Designing a minibinder for a Eubacterium DNA transformation protein

A glutamate sits beside leucine, methionine and tyrosine side chains on the target, a DNA transformation protein from Eubacterium. A 92-residue minibinder covers this mixed surface with its third and fourth helices. All structures and effects on binding described here come from computation, with nothing measured experimentally.

Target sequence: MNELDQIKELHDMLNIGLGFEKDLKKVGINTPDELRKVGSKEAFLRLKRGGVQNLNLNKLAALEGAIRNVKKYALDESTREDMEEFYMTYEL

Starting binder: SAEDEIKKLNPDDQKFARAGHKEILDLVAKAKATLEIEPVPLAKVEEIVNQIIAVLLKLFKRFRNNPDGMKVYGALSDLYWALDKYIDKHLQ

In silico complex, binder last:
Amino acid sequence: MNELDQIKELHDMLNIGLGFEKDLKKVGINTPDELRKVGSKEAFLRLKRGGVQNLNLNKLAALEGAIRNVKKYALDESTREDMEEFYMTYEL
Amino acid sequence: SAEDEIKKLNPDDQKFARAGHKEILDLVAKAKATLEIEPVPLAKVEEIVNQIIAVLLKLFKRFRNNPDGMKVYGALSDLYWALDKYIDKHLQ
Repeated sequence: MNELDQIKELHDMLNIGLGFEKDLKKVGINTPDELRKVGSKEAFLRLKRGGVQNLNLNKLAALEGAIRNVKKYALDESTREDMEEFYMTYEL
Repeated sequence: SAEDEIKKLNPDDQKFARAGHKEILDLVAKAKATLEIEPVPLAKVEEIVNQIIAVLLKLFKRFRNNPDGMKVYGALSDLYWALDKYIDKHLQ
């Protein structure tokens, strides 16, 4: 039994609190496994389409970190660049 | 350093980059000072972080097709990630 088997709720994942869990559930993402399957970029787009407020680079990085089971500030450089490029170009 | 990369740009780009650099440094200092308030006004900290992201977006838009400009952008985005780590460790 590893740590991933103990993560049953979205708010148990790193970087995801009760508020962010509520937002994810509003858009049909209900479990950690569902978030992992959807991925950070698609999850972010669903949140945007669902009218979730205060979405920013910090929230996108939080999703990717949660999926990778690392703190968002511990994402490696290439992942940070990928998240930044997606976030900055999505709004263009 | 950010200044070492900024010096490589043409004069108009240097002026733009230095303005962004100063803005980010001022906002980082403001965020750190805000974190010393008890209880920490978390909404205010989040607002400051969003202002930093907005500055990074302006730099990205200006420099996305300029390799030297993107090195400056990268150096300044590192300040955002360092601040994110600082905030998380301070609150924990």

Initially, binder helix 3 lays I53, L57 and F60 along a patch around target Y87 and M88. On helix 4, Y73 and W81 hydrogen-bond to that glutamate, target E84, while D84 and D88 pair with target K72 and K71. Each variant is made from, and compared with, the best design so far, and its mutations carry forward only where stated.

What does Y73F+K85E do on binder helix 4?

Prediction: The variant is expected to be a stronger binder, and both mutations are kept. Losing the hydroxyl at binder position 73 removes a hydrogen bond to target E84, but the ring stays against E84 and now meets the hydrophobic M88. Position 85 touches target Y73 with either charge. Better nonpolar packing may help, though neither mutation is tested alone.

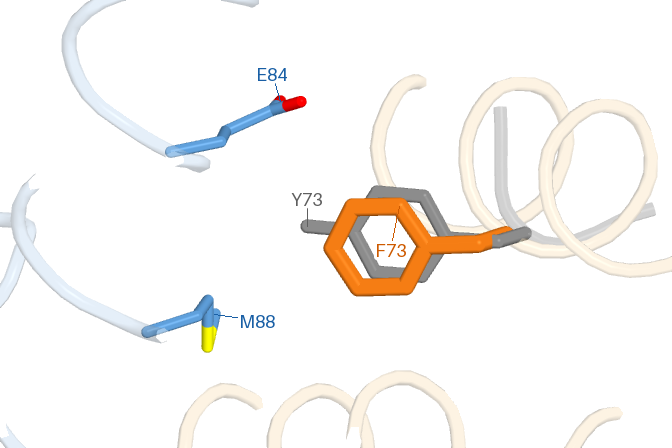
Y73F, with the old side chain in gray, the new one in orange, and target E84 and M88 in blue. The close-ups each come from a single predicted structure, whose polar contacts are dashed; the description keeps to bonds found in a majority of the models.

How does W81D fare?

Prediction: It is a far poorer predicted binder. The tryptophan lies against target A61, K72, L75 and R80 and hydrogen-bonds to E84. With aspartate, the binder cannot be placed reliably, plausibly because a small acid neither fills that space nor donates the bond.

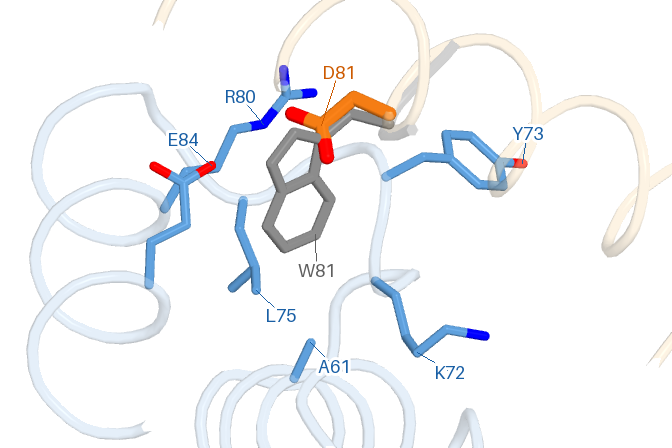
W81D laid onto the earlier pose, among target A61, K72, L75, R80 and E84.

What follows from I53T+F73D?

Prediction: Predicted affinity decreases sharply. Binder I53 normally contacts target N56, L57 and Y87, while F73 covers E84 and M88. No dependable binding arrangement emerges, and stripping hydrophobic surface from both helices is a likely reason.

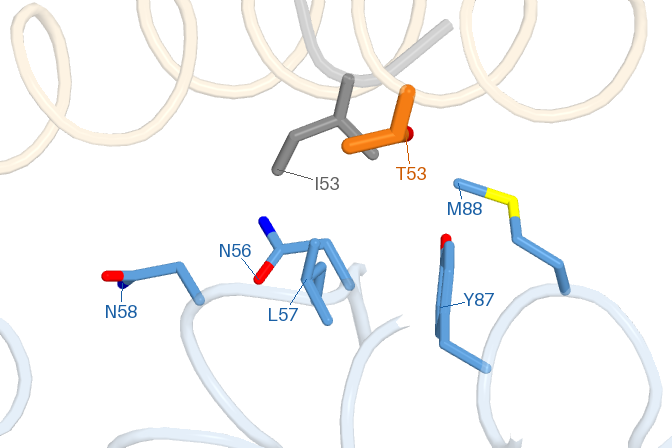
I53T beside target N56, L57, Y87 and M88.

What is the effect of D78N?

Prediction: Computed binding is essentially unchanged. The amide removes a negative charge near target E77 and only grazes R80, suggesting that the original repulsion costs little.

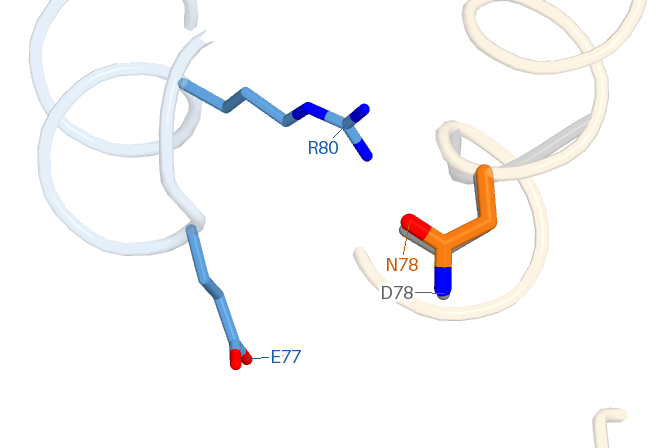
D78N near target E77 and R80.

What happens with D84A+D88A?

Prediction: This variant underperforms in silico. The alanines give up salt bridges to target K72 and K71 and a hydrogen bond to Y73, although binder A88 rests on target Y73 and A74. The binder shifts, and its E46 now pairs with K72. The lost polar contacts may have helped position helix 4, but the mutations' effects cannot be separated.

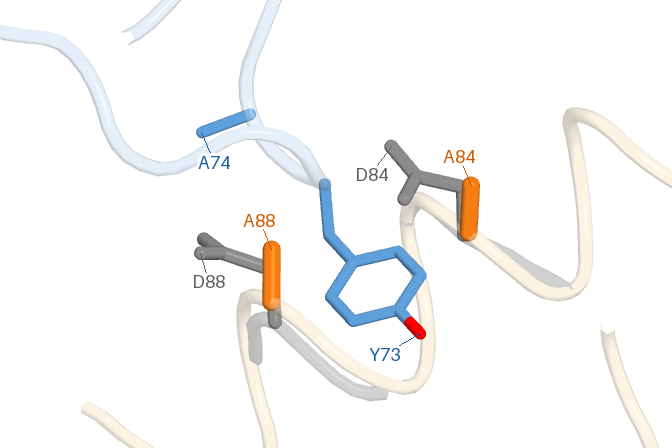
D84A+D88A near target Y73 and A74, with the old binder laid onto the new pose.

How does W81Y compare?

Prediction: It is computed to be strongly unfavorable. Of tryptophan's contacts, tyrosine retains only target R80, losing A61, K72, L75 and the hydrogen bond to E84. An aromatic ring alone seems insufficient without the indole's shape and NH group.

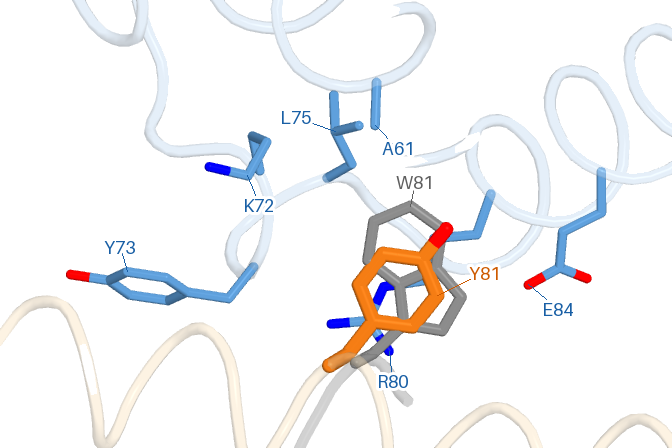
W81Y among target A61, K72, L75, R80 and E84.

What does L57M do on binder helix 3?

Prediction: Predicted affinity holds steady. Leucine touches target M88 and E91, whereas methionine touches Y87 and M88, and nearby contacts with target L92 disappear. One flexible hydrophobic arrangement appears about as good as the other.

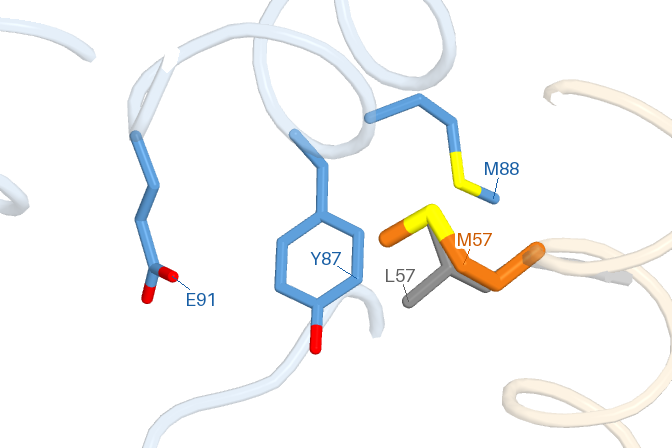
L57M beside target Y87, M88 and E91.

What comes of W81Q+K89V?

Prediction: A much weaker binder is expected, and its placement is uncertain. Binder K89 only brushes target Y73, so losing the extensive packing of W81 is the likelier cause, though the pair does not isolate it.

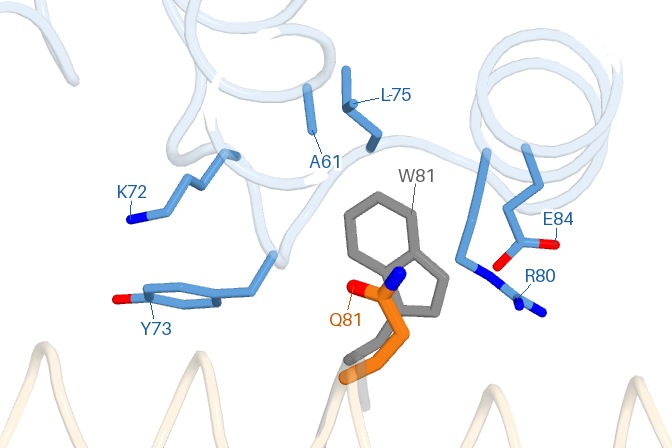
W81Q among target A61, K72, L75, R80 and E84.

How does D84N fare?

Prediction: Predicted affinity increases, and this becomes the best design so far. A salt bridge to target K72 gives way to a hydrogen bond with N58, and binder Y80 also gains contact with N58. A neutral amide, able to donate as well as accept hydrogen bonds, may suit this spot better.

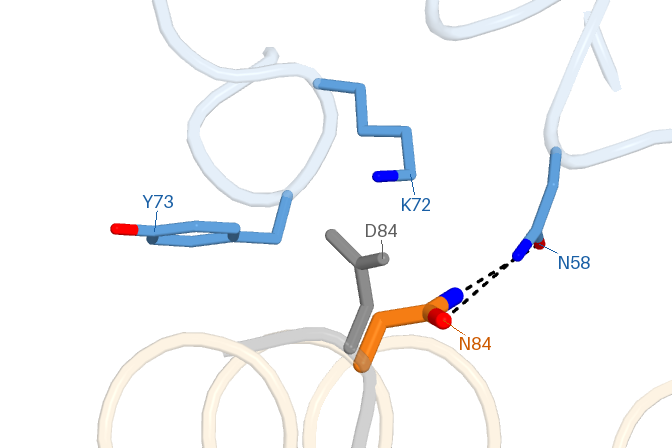
D84N near target N58, K72 and Y73.

What happens with W81E+E85I?

Prediction: The variant underperforms badly in silico. Binder E81 forms a salt bridge with target R80, but places negative charge beside E84, where tryptophan donates a hydrogen bond. Position 85 loses its contact with target Y73, and the binder shifts. The new charge pair apparently cannot offset these changes.

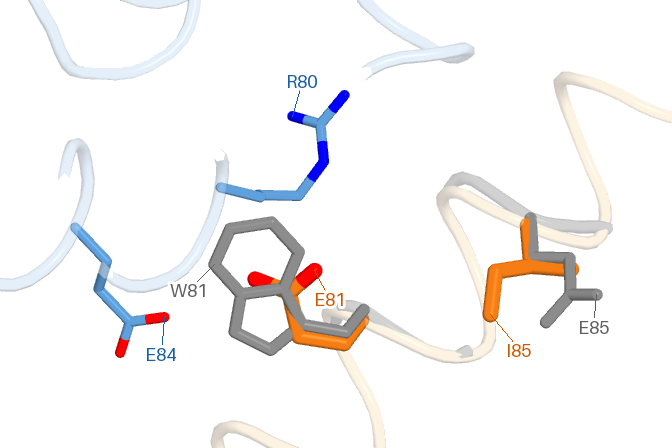
W81E+E85I near target R80 and E84, with the old binder laid onto the new pose.

What is the effect of L57S+E85K?

Prediction: Modelled binding stays about the same. Serine only skims target Y87 and M88, giving up leucine's packing against M88 and E91, while lysine keeps the contact with target Y73. Unless their effects cancel, both positions tolerate some change.

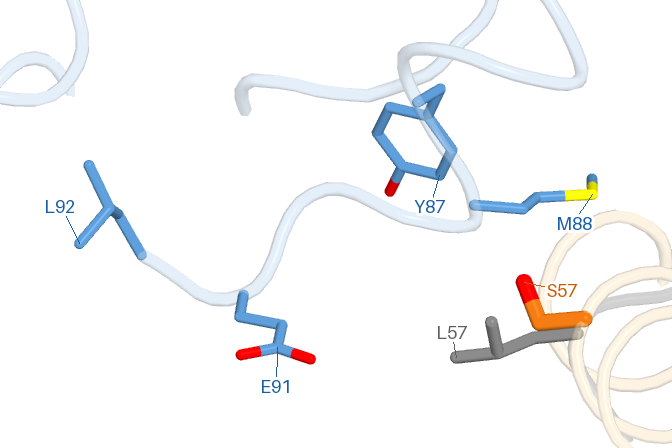
L57S beside target Y87, M88, E91 and L92.

How does S77F+E85F compare?

Prediction: This pair is computed to be highly unfavorable. Binder F77 reaches target L57, E84 and M88, but serine's hydrogen bond to E84 is gone, as is binder F73's contact there. F85 still meets target Y73. Crowding a carboxylate while removing its polar partner may be the cost, although F85 could contribute.

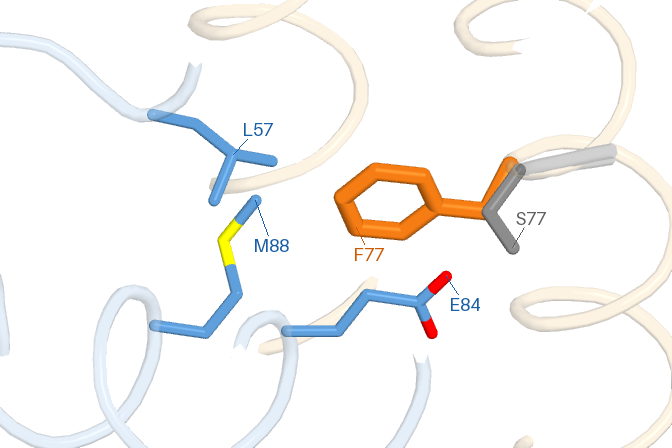
S77F near target L57, E84 and M88.

What does Y80L do?

Prediction: It outperforms the best design so far in silico and is kept. Tyrosine lies against target L57 and N58 and hydrogen-bonds to N58, while leucine hardly reaches either. However, binder W81 gains contact with target L57 and K72, and D78 pairs with target R80. The smaller side chain may let its neighbors settle more closely.

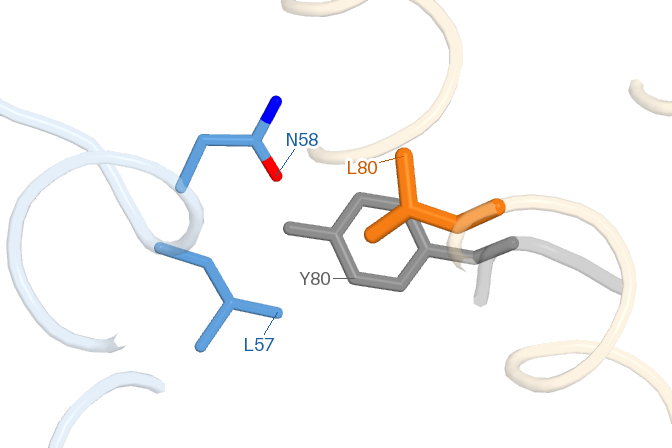
Y80L beside target L57 and N58.

What follows from L57F in the binder?

Prediction: Predicted affinity is little altered. Phenylalanine keeps target M88 but loses E91, and neighboring binder residues release L92 as F60 picks up T89. The site appears to accommodate the ring without benefiting.

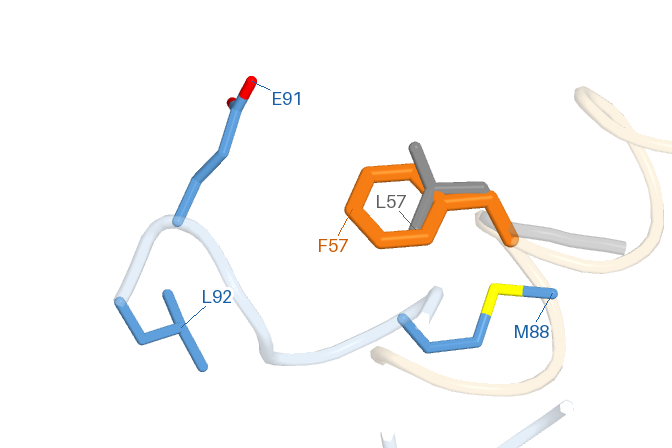
L57F beside target M88, E91 and L92.

How does V49W+F60T fare?

Prediction: It is expected to be a far weaker binder. V49 has only glancing contact with target N58, while F60 covers M88 and L92. The variant has no trustworthy modelled placement, so added bulk at 49 and lost hydrophobic surface at 60 both remain possible causes.

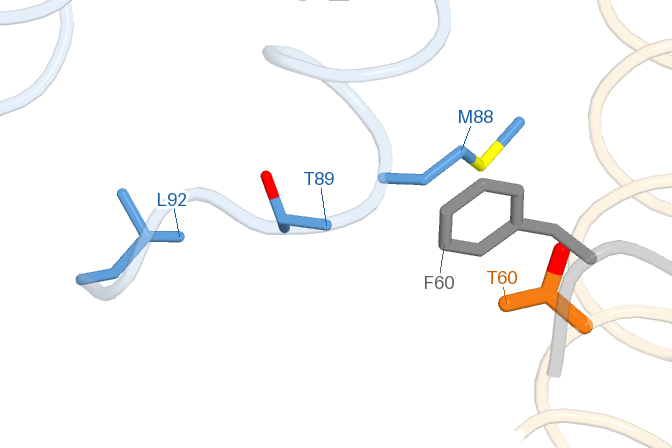
F60T near target M88, T89 and L92.

What comes of E46S+I53W?

Prediction: Predicted affinity decreases steeply. Binder position 46 is peripheral before and after. At 53, tryptophan keeps target L57 but trades N56 and Y87 for E84 and M88, and contacts with E91 and L92 are lost farther along. The large ring may disturb how helix 3 sits.

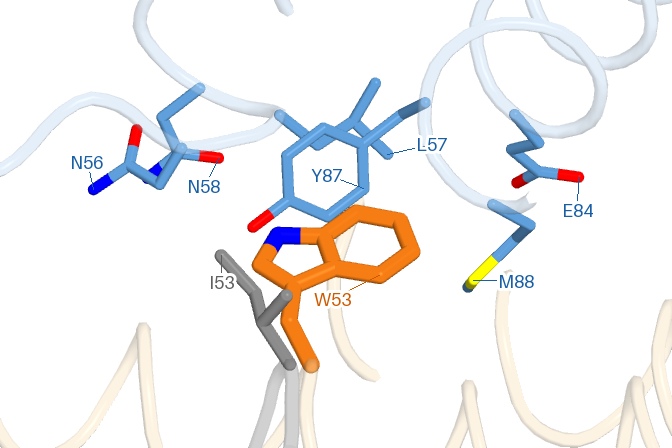
I53W among target N56, L57, E84, Y87 and M88.

What happens with F60S+R64Y?

Prediction: The result is a much poorer predicted binder. Serine retains target M88 but loses L92, which position 64 touches as either residue. Binder L57 and K61 also lose hold of M88 and L92, respectively. Thinner hydrophobic coverage is a plausible explanation, though either mutation could be responsible.

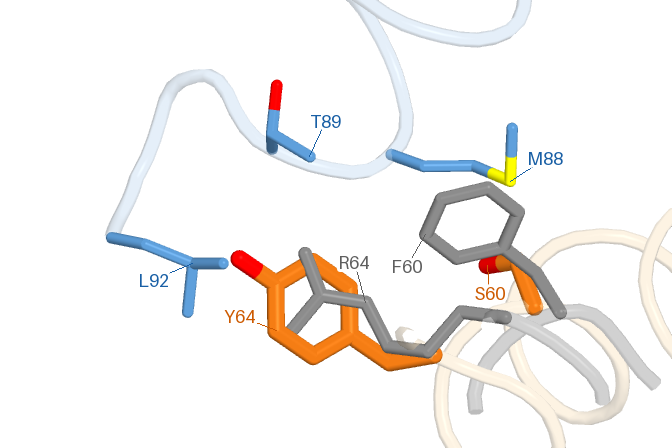
F60S+R64Y near target M88, T89 and L92.

How does V49Y+L57E compare?

Prediction: It underperforms by a wide margin in silico. Binder Y49 makes fuller contact with target N58, while E57 keeps M88 but loses E91. Binder I53 parts from target L57, and F60 and K61 from L92. An acid near M88 and E91 may be costly, as may a bulky ring at 49.

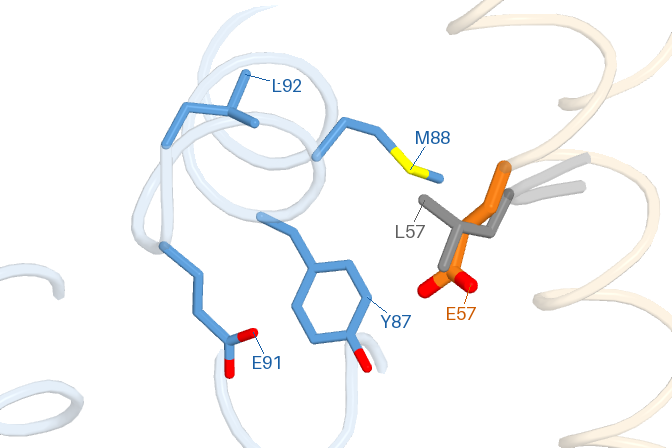
L57E beside target Y87, M88, E91 and L92.

What is the effect of V49Q?

Prediction: It is computed to be roughly neutral. Like valine, glutamine only brushes target N58, and a salt bridge gained between binder E46 and target K59 brings no evident benefit.

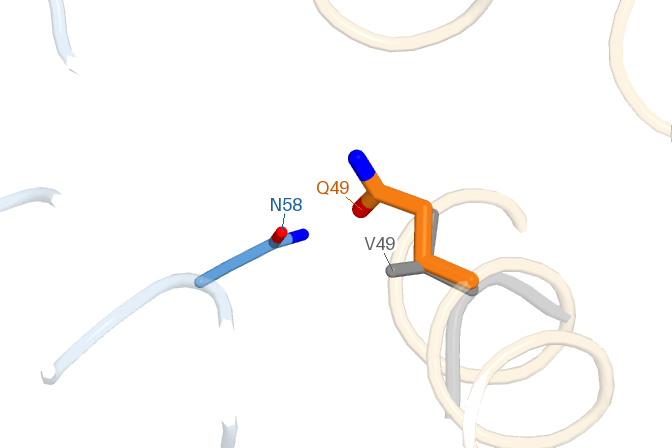
V49Q near target N58.

The best design overall carries Y73F+Y80L+D84N+K85E. It is a far better predicted binder than the starting design, with a confidently modelled interface.

Final binder: SAEDEIKKLNPDDQKFARAGHKEILDLVAKAKATLEIEPVPLAKVEEIVNQIIAVLLKLFKRFRNNPDGMKVFGALSDLLWALNEYIDKHLQ

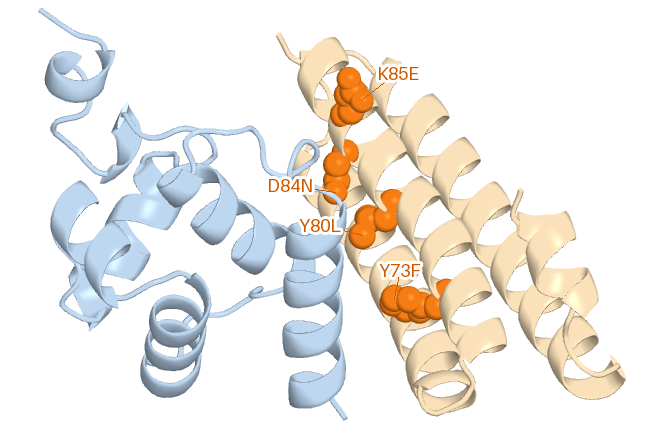
The final complex, with the target in pale blue, the binder in pale orange, and side chains that differ from the start as orange spheres.

On binder helix 4, the predictions favor tryptophan at 81, reaching target L57, A61, K72, Y73 and R80 while hydrogen-bonding to E84. Every variant replacing it fares far worse. They also favor leucine at 80 and asparagine at 84. Evidence from paired mutations supports phenylalanine at 73, a small hydrogen-bond donor at 77 facing target E84, and an acid at 88 beside target K71 and Y73.

On helix 3, the predictions favor a medium-sized hydrophobic residue at 53 against target L57 and Y87, and phenylalanine at 60 over M88 and L92, again judging from pairs. Binder position 57 accepts several uncharged side chains. Changes to avoid, on the same paired evidence, are acids at 57 or 73, large rings at 49, 53 or 77, and small polar residues at 53 or 60.